Target, the DNA-directed RNA polymerase subunit beta from Nocardia (possibly a single domain): MDNTQALQSRRDAVLELERRFYQVRCGLPAHIRPDWARIEFVVGSVGAVTMPAHIGAPVKVHLKERPHGRLGPIISHPRSKRWTFLVCPDLPGDQALFAELFRHNVTVAPCGSEIALPSPGASPVGYREWVYKPTDGFRPAGTEVIAAFRWCLSRQNPVTW

Starting minibinder, 79 residues: MTIKELIKSLKKELKKILKKVIKEKYPDLDDDDADRKVDYLFDFIQDQLFGDIDDIVEVDFEKIVKDFLKYLKLYVKKL

A model of the two together, with the target as the first chain:
Amino acid sequence: MDNTQALQSRRDAVLELERRFYQVRCGLPAHIRPDWARIEFVVGSVGAVTMPAHIGAPVKVHLKERPHGRLGPIISHPRSKRWTFLVCPDLPGDQALFAELFRHNVTVAPCGSEIALPSPGASPVGYREWVYKPTDGFRPAGTEVIAAFRWCLSRQNPVTW
Amino acid sequence: MTIKELIKSLKKELKKILKKVIKEKYPDLDDDDADRKVDYLFDFIQDQLFGDIDDIVEVDFEKIVKDFLKYLKLYVKKL
Repeated sequence: MDNTQALQSRRDAVLELERRFYQVRCGLPAHIRPDWARIEFVVGSVGAVTMPAHIGAPVKVHLKERPHGRLGPIISHPRSKRWTFLVCPDLPGDQALFAELFRHNVTVAPCGSEIALPSPGASPVGYREWVYKPTDGFRPAGTEVIAAFRWCLSRQNPVTW
Repeated sequence: MTIKELIKSLKKELKKILKKVIKEKYPDLDDDDADRKVDYLFDFIQDQLFGDIDDIVEVDFEKIVKDFLKYLKLYVKKL
């Protein structure tokens, strides 16, 4: 095995170890997408809510400061300045809700879409990084994240189109 | 035409279509607000698809287009 093949084999092994950590320890149904060398999961039993980072930061603080508050997994997308909250999917398919969220650039990942997880070996400075890395299977409900979002907005000036 | 130029041209055409969909669904948006929403959504989808790929030397253009269209279709349902 030449040096290039040995380096690639080591990256593949590290990638599989991290995938297994997400699956076994975190309850994330993670798979490796070999064409991009990254770890992803398909939205279904695990949901995702993405918002601008400047909104996500106070939402994170609020979720932690609530009575019995726990943080779930939160992914940073530094290039697009977005945070993705991983959730238990309980949000209704309600057009009024979608319109409210869209007004503030908040996106609920649709069932069947894929969410990329922070993946080792993709870049020395990865585009995706954990704001809060999971160590167990806990995730807040999507409705809890949206409630925190609404609370944070109520303390700000109203947004106009 | 390079792969980057083809992707740029495709994104421009897809943004026009998405803008029409957004303005039909949210008719109170003015043109500038609609453009900003389109750009925001495309930046998000692009970041999901290509955020870690700056170091990838060779990219299958057909796969990029298929993945982009797949994600765009899925996320439009949530508008």

The target offers nonpolar surfaces at helical F98 and F102, around P110 and at W36, alongside polar S80, N105 and S113 and the arginines R33, R38, R82 and R128. The binder meets them with three helices and the adjoining loops. All structures and effects here come from computational prediction and assessment of the interface, not from measurement. Each mutant is built on and compared with the parent, the best design so far.

## Mutant 1

K37->Y + L49->W alters helix 2. Binder K37 hydrogen-bonds to target N105 and the backbone of F102 and R103, while L49 bonds to R38 through its backbone. The pair is predicted to diminish binding greatly. The binder shifts, and W49 keeps the backbone bond, but Y37 only rests against F102. A tyrosine probably cannot replace lysine's amine among those hydrogen-bond acceptors.

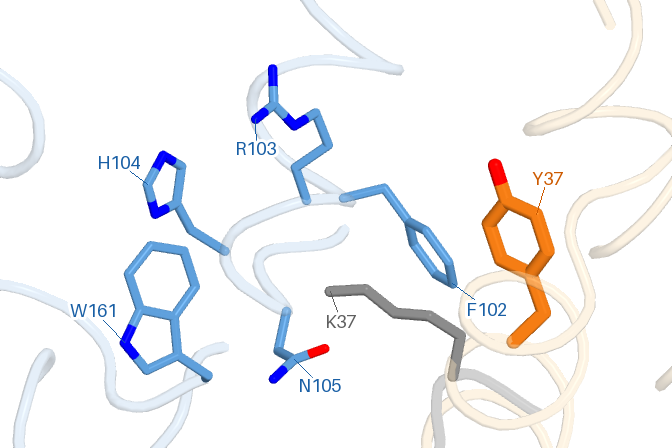
K37->Y near target F102, R103 and N105, with the old side chain gray, the new one orange and target residues blue. Throughout, dashed lines are the polar contacts of just the one model drawn; the text counts only contacts that most of the models share.

## Mutant 2

K37->E + I64->F reverses the same lysine's charge and enlarges a helix 3 residue that grazes target W36. The complex is predicted to be strongly destabilized, with no reliable placement of the binder. Glutamate cannot donate hydrogen bonds to backbone carbonyls, a plausible cause, though F64 may contribute.

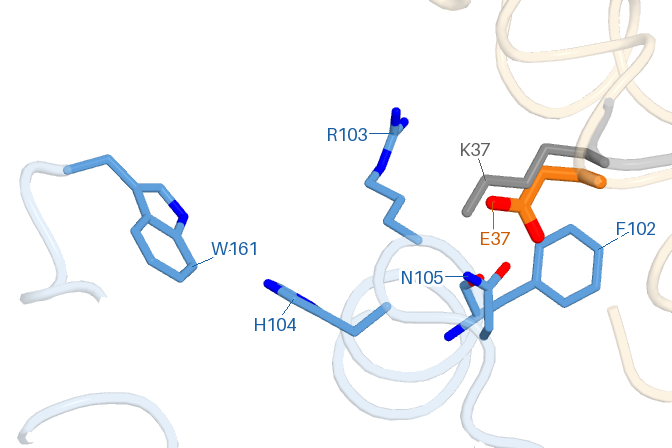
K37->E near target F102, R103 and N105.

## Mutant 3

L29->P + L74->M replaces a loop leucine touching target W161 and a helix 3 leucine lying against P110 and S113. Affinity is expected to fall sharply. The binder's position becomes uncertain, leaving no contacts to distinguish a distorted loop from a poorly fitting methionine.

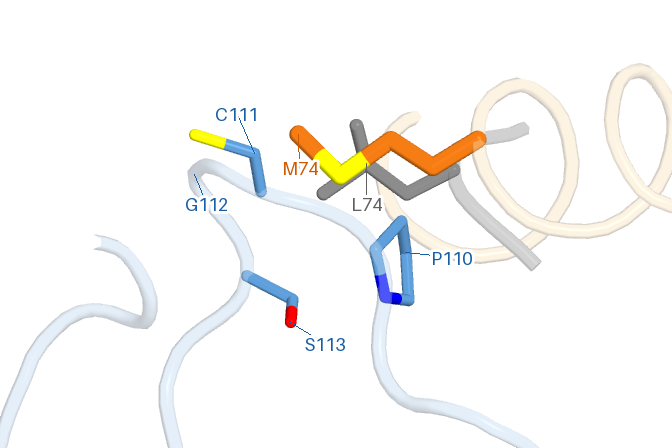
L74->M beside target P110 through S113.

## Mutant 4

D47->W + Q48->Y puts aromatic rings in helix 2. Binder D47 hydrogen-bonds to target H77 and S80, and Q48 brushes E114 through A116. This is predicted to destabilize the complex severely, and no dependable arrangement emerges. The rings may crowd a polar patch suited to smaller residues.

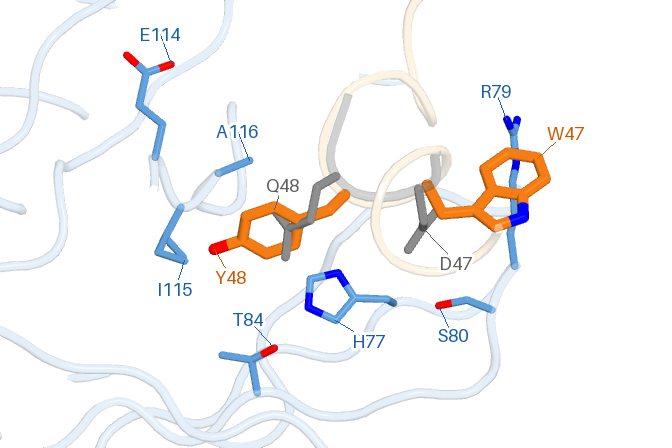
D47->W + Q48->Y near target H77, S80 and E114 through A116.

## Mutant 5

I22->L + D54->L changes a helix 1 residue resting on target F102 and a loop residue with no lasting target contact. The mutant is expected to reduce affinity. L22 only skims F102, and L54 finds no partner. Isoleucine's branching may fit the ring better, though removing a loop charge could also matter.

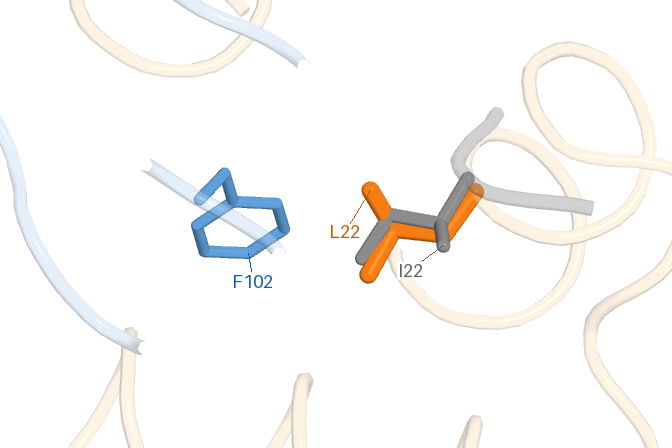
I22->L beside target F102.

## Mutant 6

In F50->S + I53->D, the binder's helix 2 phenylalanine lies against target W36, while the loop isoleucine has no regular partner. Diminished binding is predicted. The binder shifts, S50 bonds to R38 through its backbone, and D53 forms a salt bridge with R79. These polar gains apparently fail to repay the lost aromatic contact and broken salt bridges on helix 3.

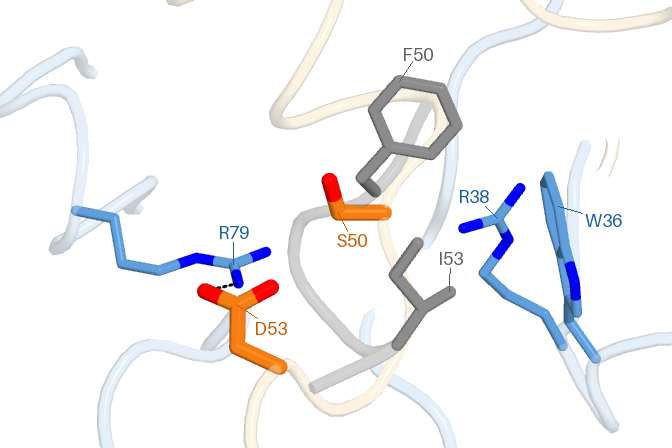
F50->S + I53->D near target W36, R38 and R79.

## Mutant 7

L29->G + L74->V shrinks the leucines that meet target W161 and P110. A large loss of affinity is expected, and the binder cannot be placed reliably. Either leucine may supply a needed nonpolar fit, but having changed together again, they cannot be separated.

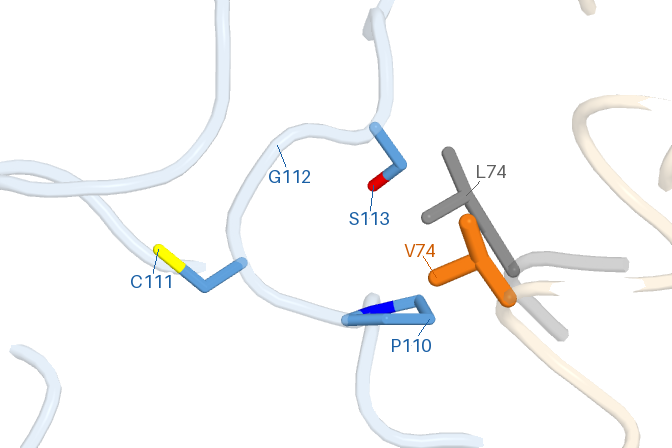
L74->V beside target P110 through S113.

## Mutant 8

Y40->D + L79->V replaces a helix 2 tyrosine touching target P52, R82 and N105, and the terminal leucine lying on F102. The pair is predicted to diminish binding drastically. No trustworthy complex is available to explain why. Charge at position 40 or a shorter reach toward F102 could be responsible.

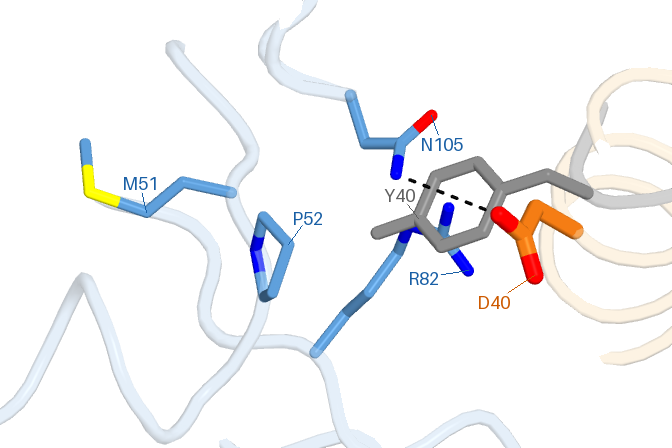
Y40->D near target P52, R82 and N105.

## Mutant 9

D47->S + I53->M shortens the aspartate bonded to target H77 and S80 and swaps the unpartnered loop isoleucine. The complex is predicted to be destabilized. S47 keeps the S80 bond but loses H77, and M53 merely brushes R79 and S123. Aspartate's charge probably suits this arginine-rich neighborhood better.

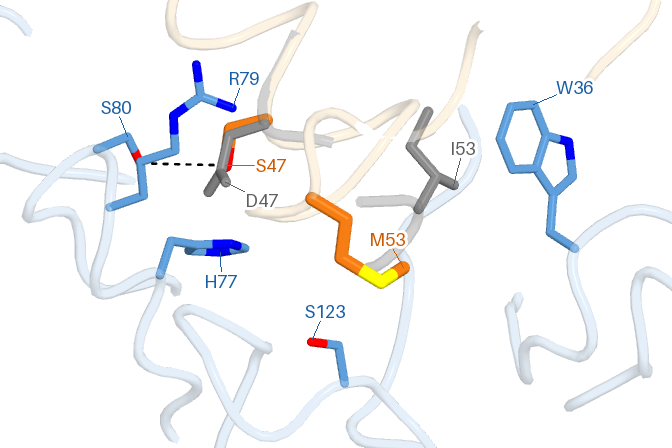
D47->S + I53->M near target H77, R79, S80 and S123.

## Mutant 10

D43->S + Q48->K changes helix 2 residues in light contact with target R82 and R38, respectively. Reduced affinity is expected. S43 hydrogen-bonds to R82 and the K48 backbone to R38, but binder D47 loses its bonds to H77 and S80. Making this helix more positive likely works against it among the target's arginines.

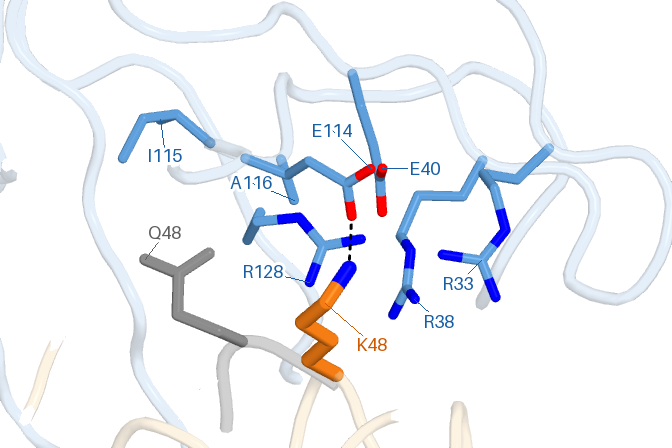
Q48->K near target R38, E114 and R128.

## Mutant 11

D47->H + D55->I removes the carboxylate bonded to target H77 and S80, plus a loop charge with no persistent partner. This is predicted to destabilize the complex greatly. H47 touches S80 without hydrogen bonding, and I55 stays unengaged. Every mutant lacking D47 has fared worse, suggesting that a compact acid fits here, although each carries a second mutation.

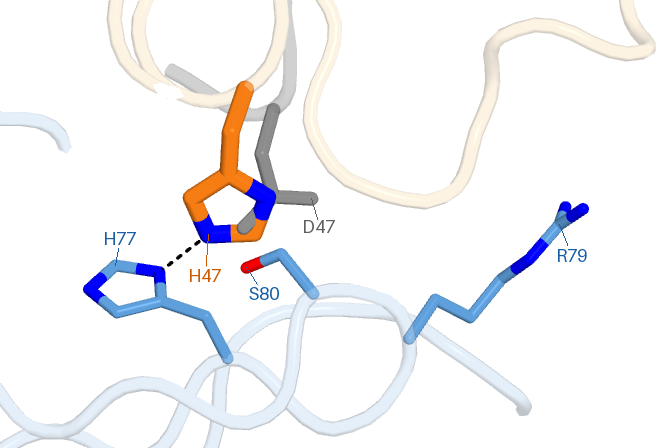
D47->H near target H77, R79 and S80.

## Mutant 12

Y71->E + K78->Q alters helix 3, where binder Y71 bonds to the backbone of target E114 and K78 lies across F98 and P110. The pair is predicted to boost binding and becomes the parent. E71 keeps the backbone bond and adds one to S113, despite the like charge of E114. Q78 retains lysine's contacts and bonds to the V108 backbone. Either added hydrogen bond could explain the gain.

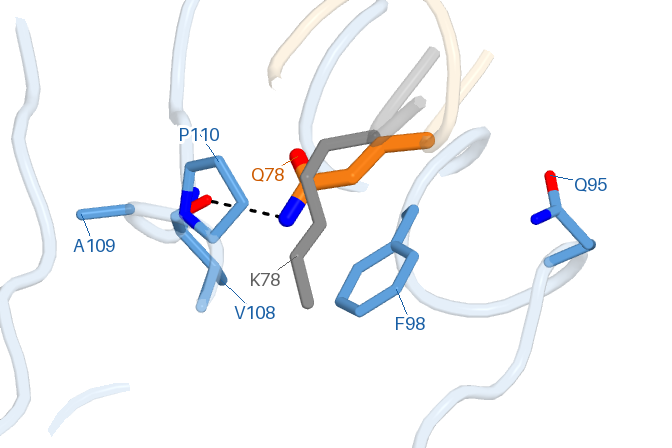
K78->Q near target F98, V108 and P110.

## Mutant 13

Y40->N + E58->G replaces the tyrosine, now bonded to target R82 and the N105 backbone, and a loop glutamate with no stable contact. Affinity is expected to rise, so both mutations carry forward. N40 hydrogen-bonds to N105 and, through its backbone, to R82, while G58 remains unengaged. The ring is evidently dispensable, and a neutral amide may suit N105 better than the aspartate tried earlier.

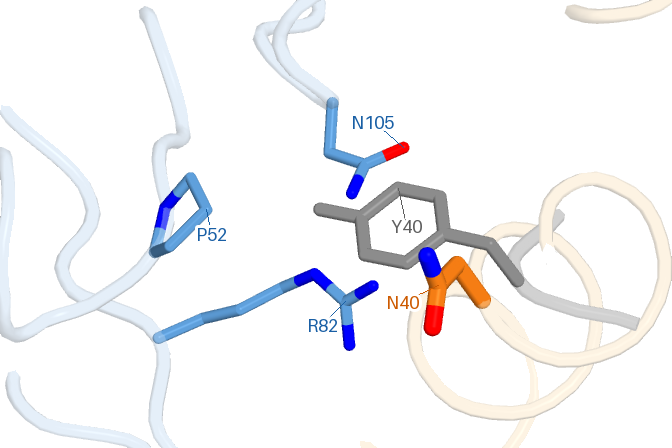
Y40->N near target P52, R82 and N105.

## Mutant 14

L49->F + D67->E enlarges the leucine whose backbone bonds to target R38 and lengthens the helix 3 acid paired with R33. Binding is predicted to stay about the same, and the parent is retained. Both interactions survive. F49 reaches E114 while binder Q48 loses contact with I115, possibly an even trade.

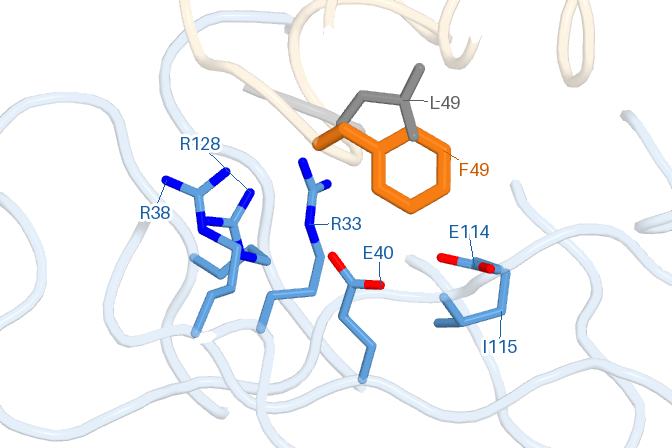
L49->F near target R33, R38 and E114.

## Mutant 15

K25->G + R36->E removes a helix 1 lysine touching target Q95 and reverses a helix 2 charge with no regular partner. The mutant is predicted to stabilize the complex and becomes the parent. Neither new residue holds a contact, but binder D43 and D52 gain salt bridges to R82 and R38, and F44 meets T107. The benefit looks indirect, perhaps from a more negative binder facing a positive surface.

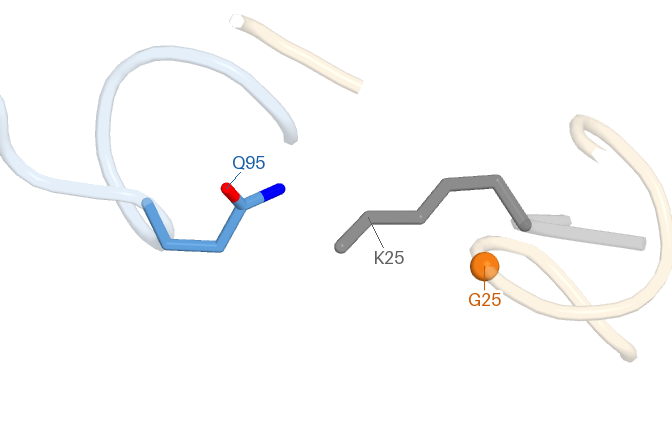
K25->G beside target Q95.

## Mutant 16

L49->I + V59->L swaps the leucine backbone-bonded to target R38 and a loop valine grazing W36. These mutations are expected to reduce affinity and are dropped. I49 keeps its bond and L59 settles against W36, but binder N40 loses its bond to N105 and D43 its bridge to R82. Small shifts along helix 2 may outweigh the closer nonpolar contact.

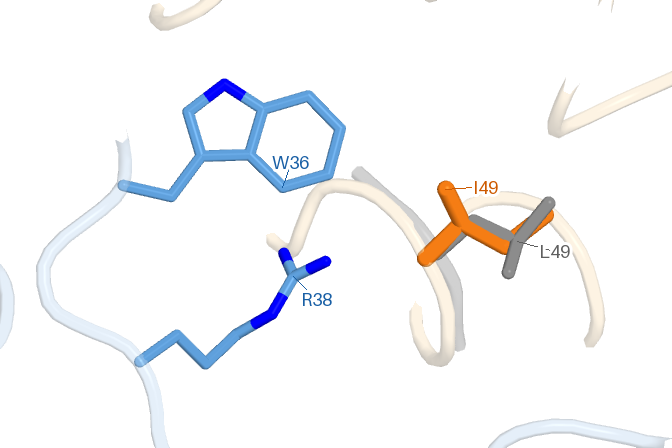
L49->I near target W36 and R38.

## What the predictions favor

The best design is mutant 15, carrying K25->G + R36->E + Y40->N + E58->G + Y71->E + K78->Q, and it is predicted to bind far better than the start.

Final sequence: MTIKELIKSLKKELKKILKKVIKEGYPDLDDDDADEKVDNLFDFIQDQLFGDIDDIVGVDFEKIVKDFLKELKLYVKQL

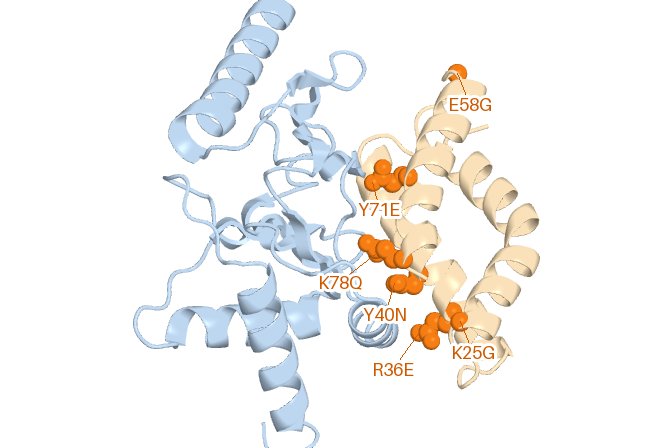
The final complex, with the target pale blue, the binder pale orange and side chains that differ from the start as orange spheres.

Mutations came in pairs, so individual preferences remain inferences. The predictions favor nonpolar cover from binder I22, Y26 and L79 on target F102, L74 and Y75 around P110, and F44 against T50 and T107. They favor lysine at binder position 37 for the F102 and R103 backbone, a compact acid at 47 for S80, and hydrogen-bonding side chains at 40, 71 and 78 for N105, S113 and the V108 backbone. Binder acids at 28, 43, 52, 54 and 67 complement the target's arginines, while position 49 contributes mainly through its backbone.

The changes to avoid are replacing K37 or D47, altering L29 and L74 together, putting a ring or positive charge at 48, and giving up nonpolar contact with target F102 or W36.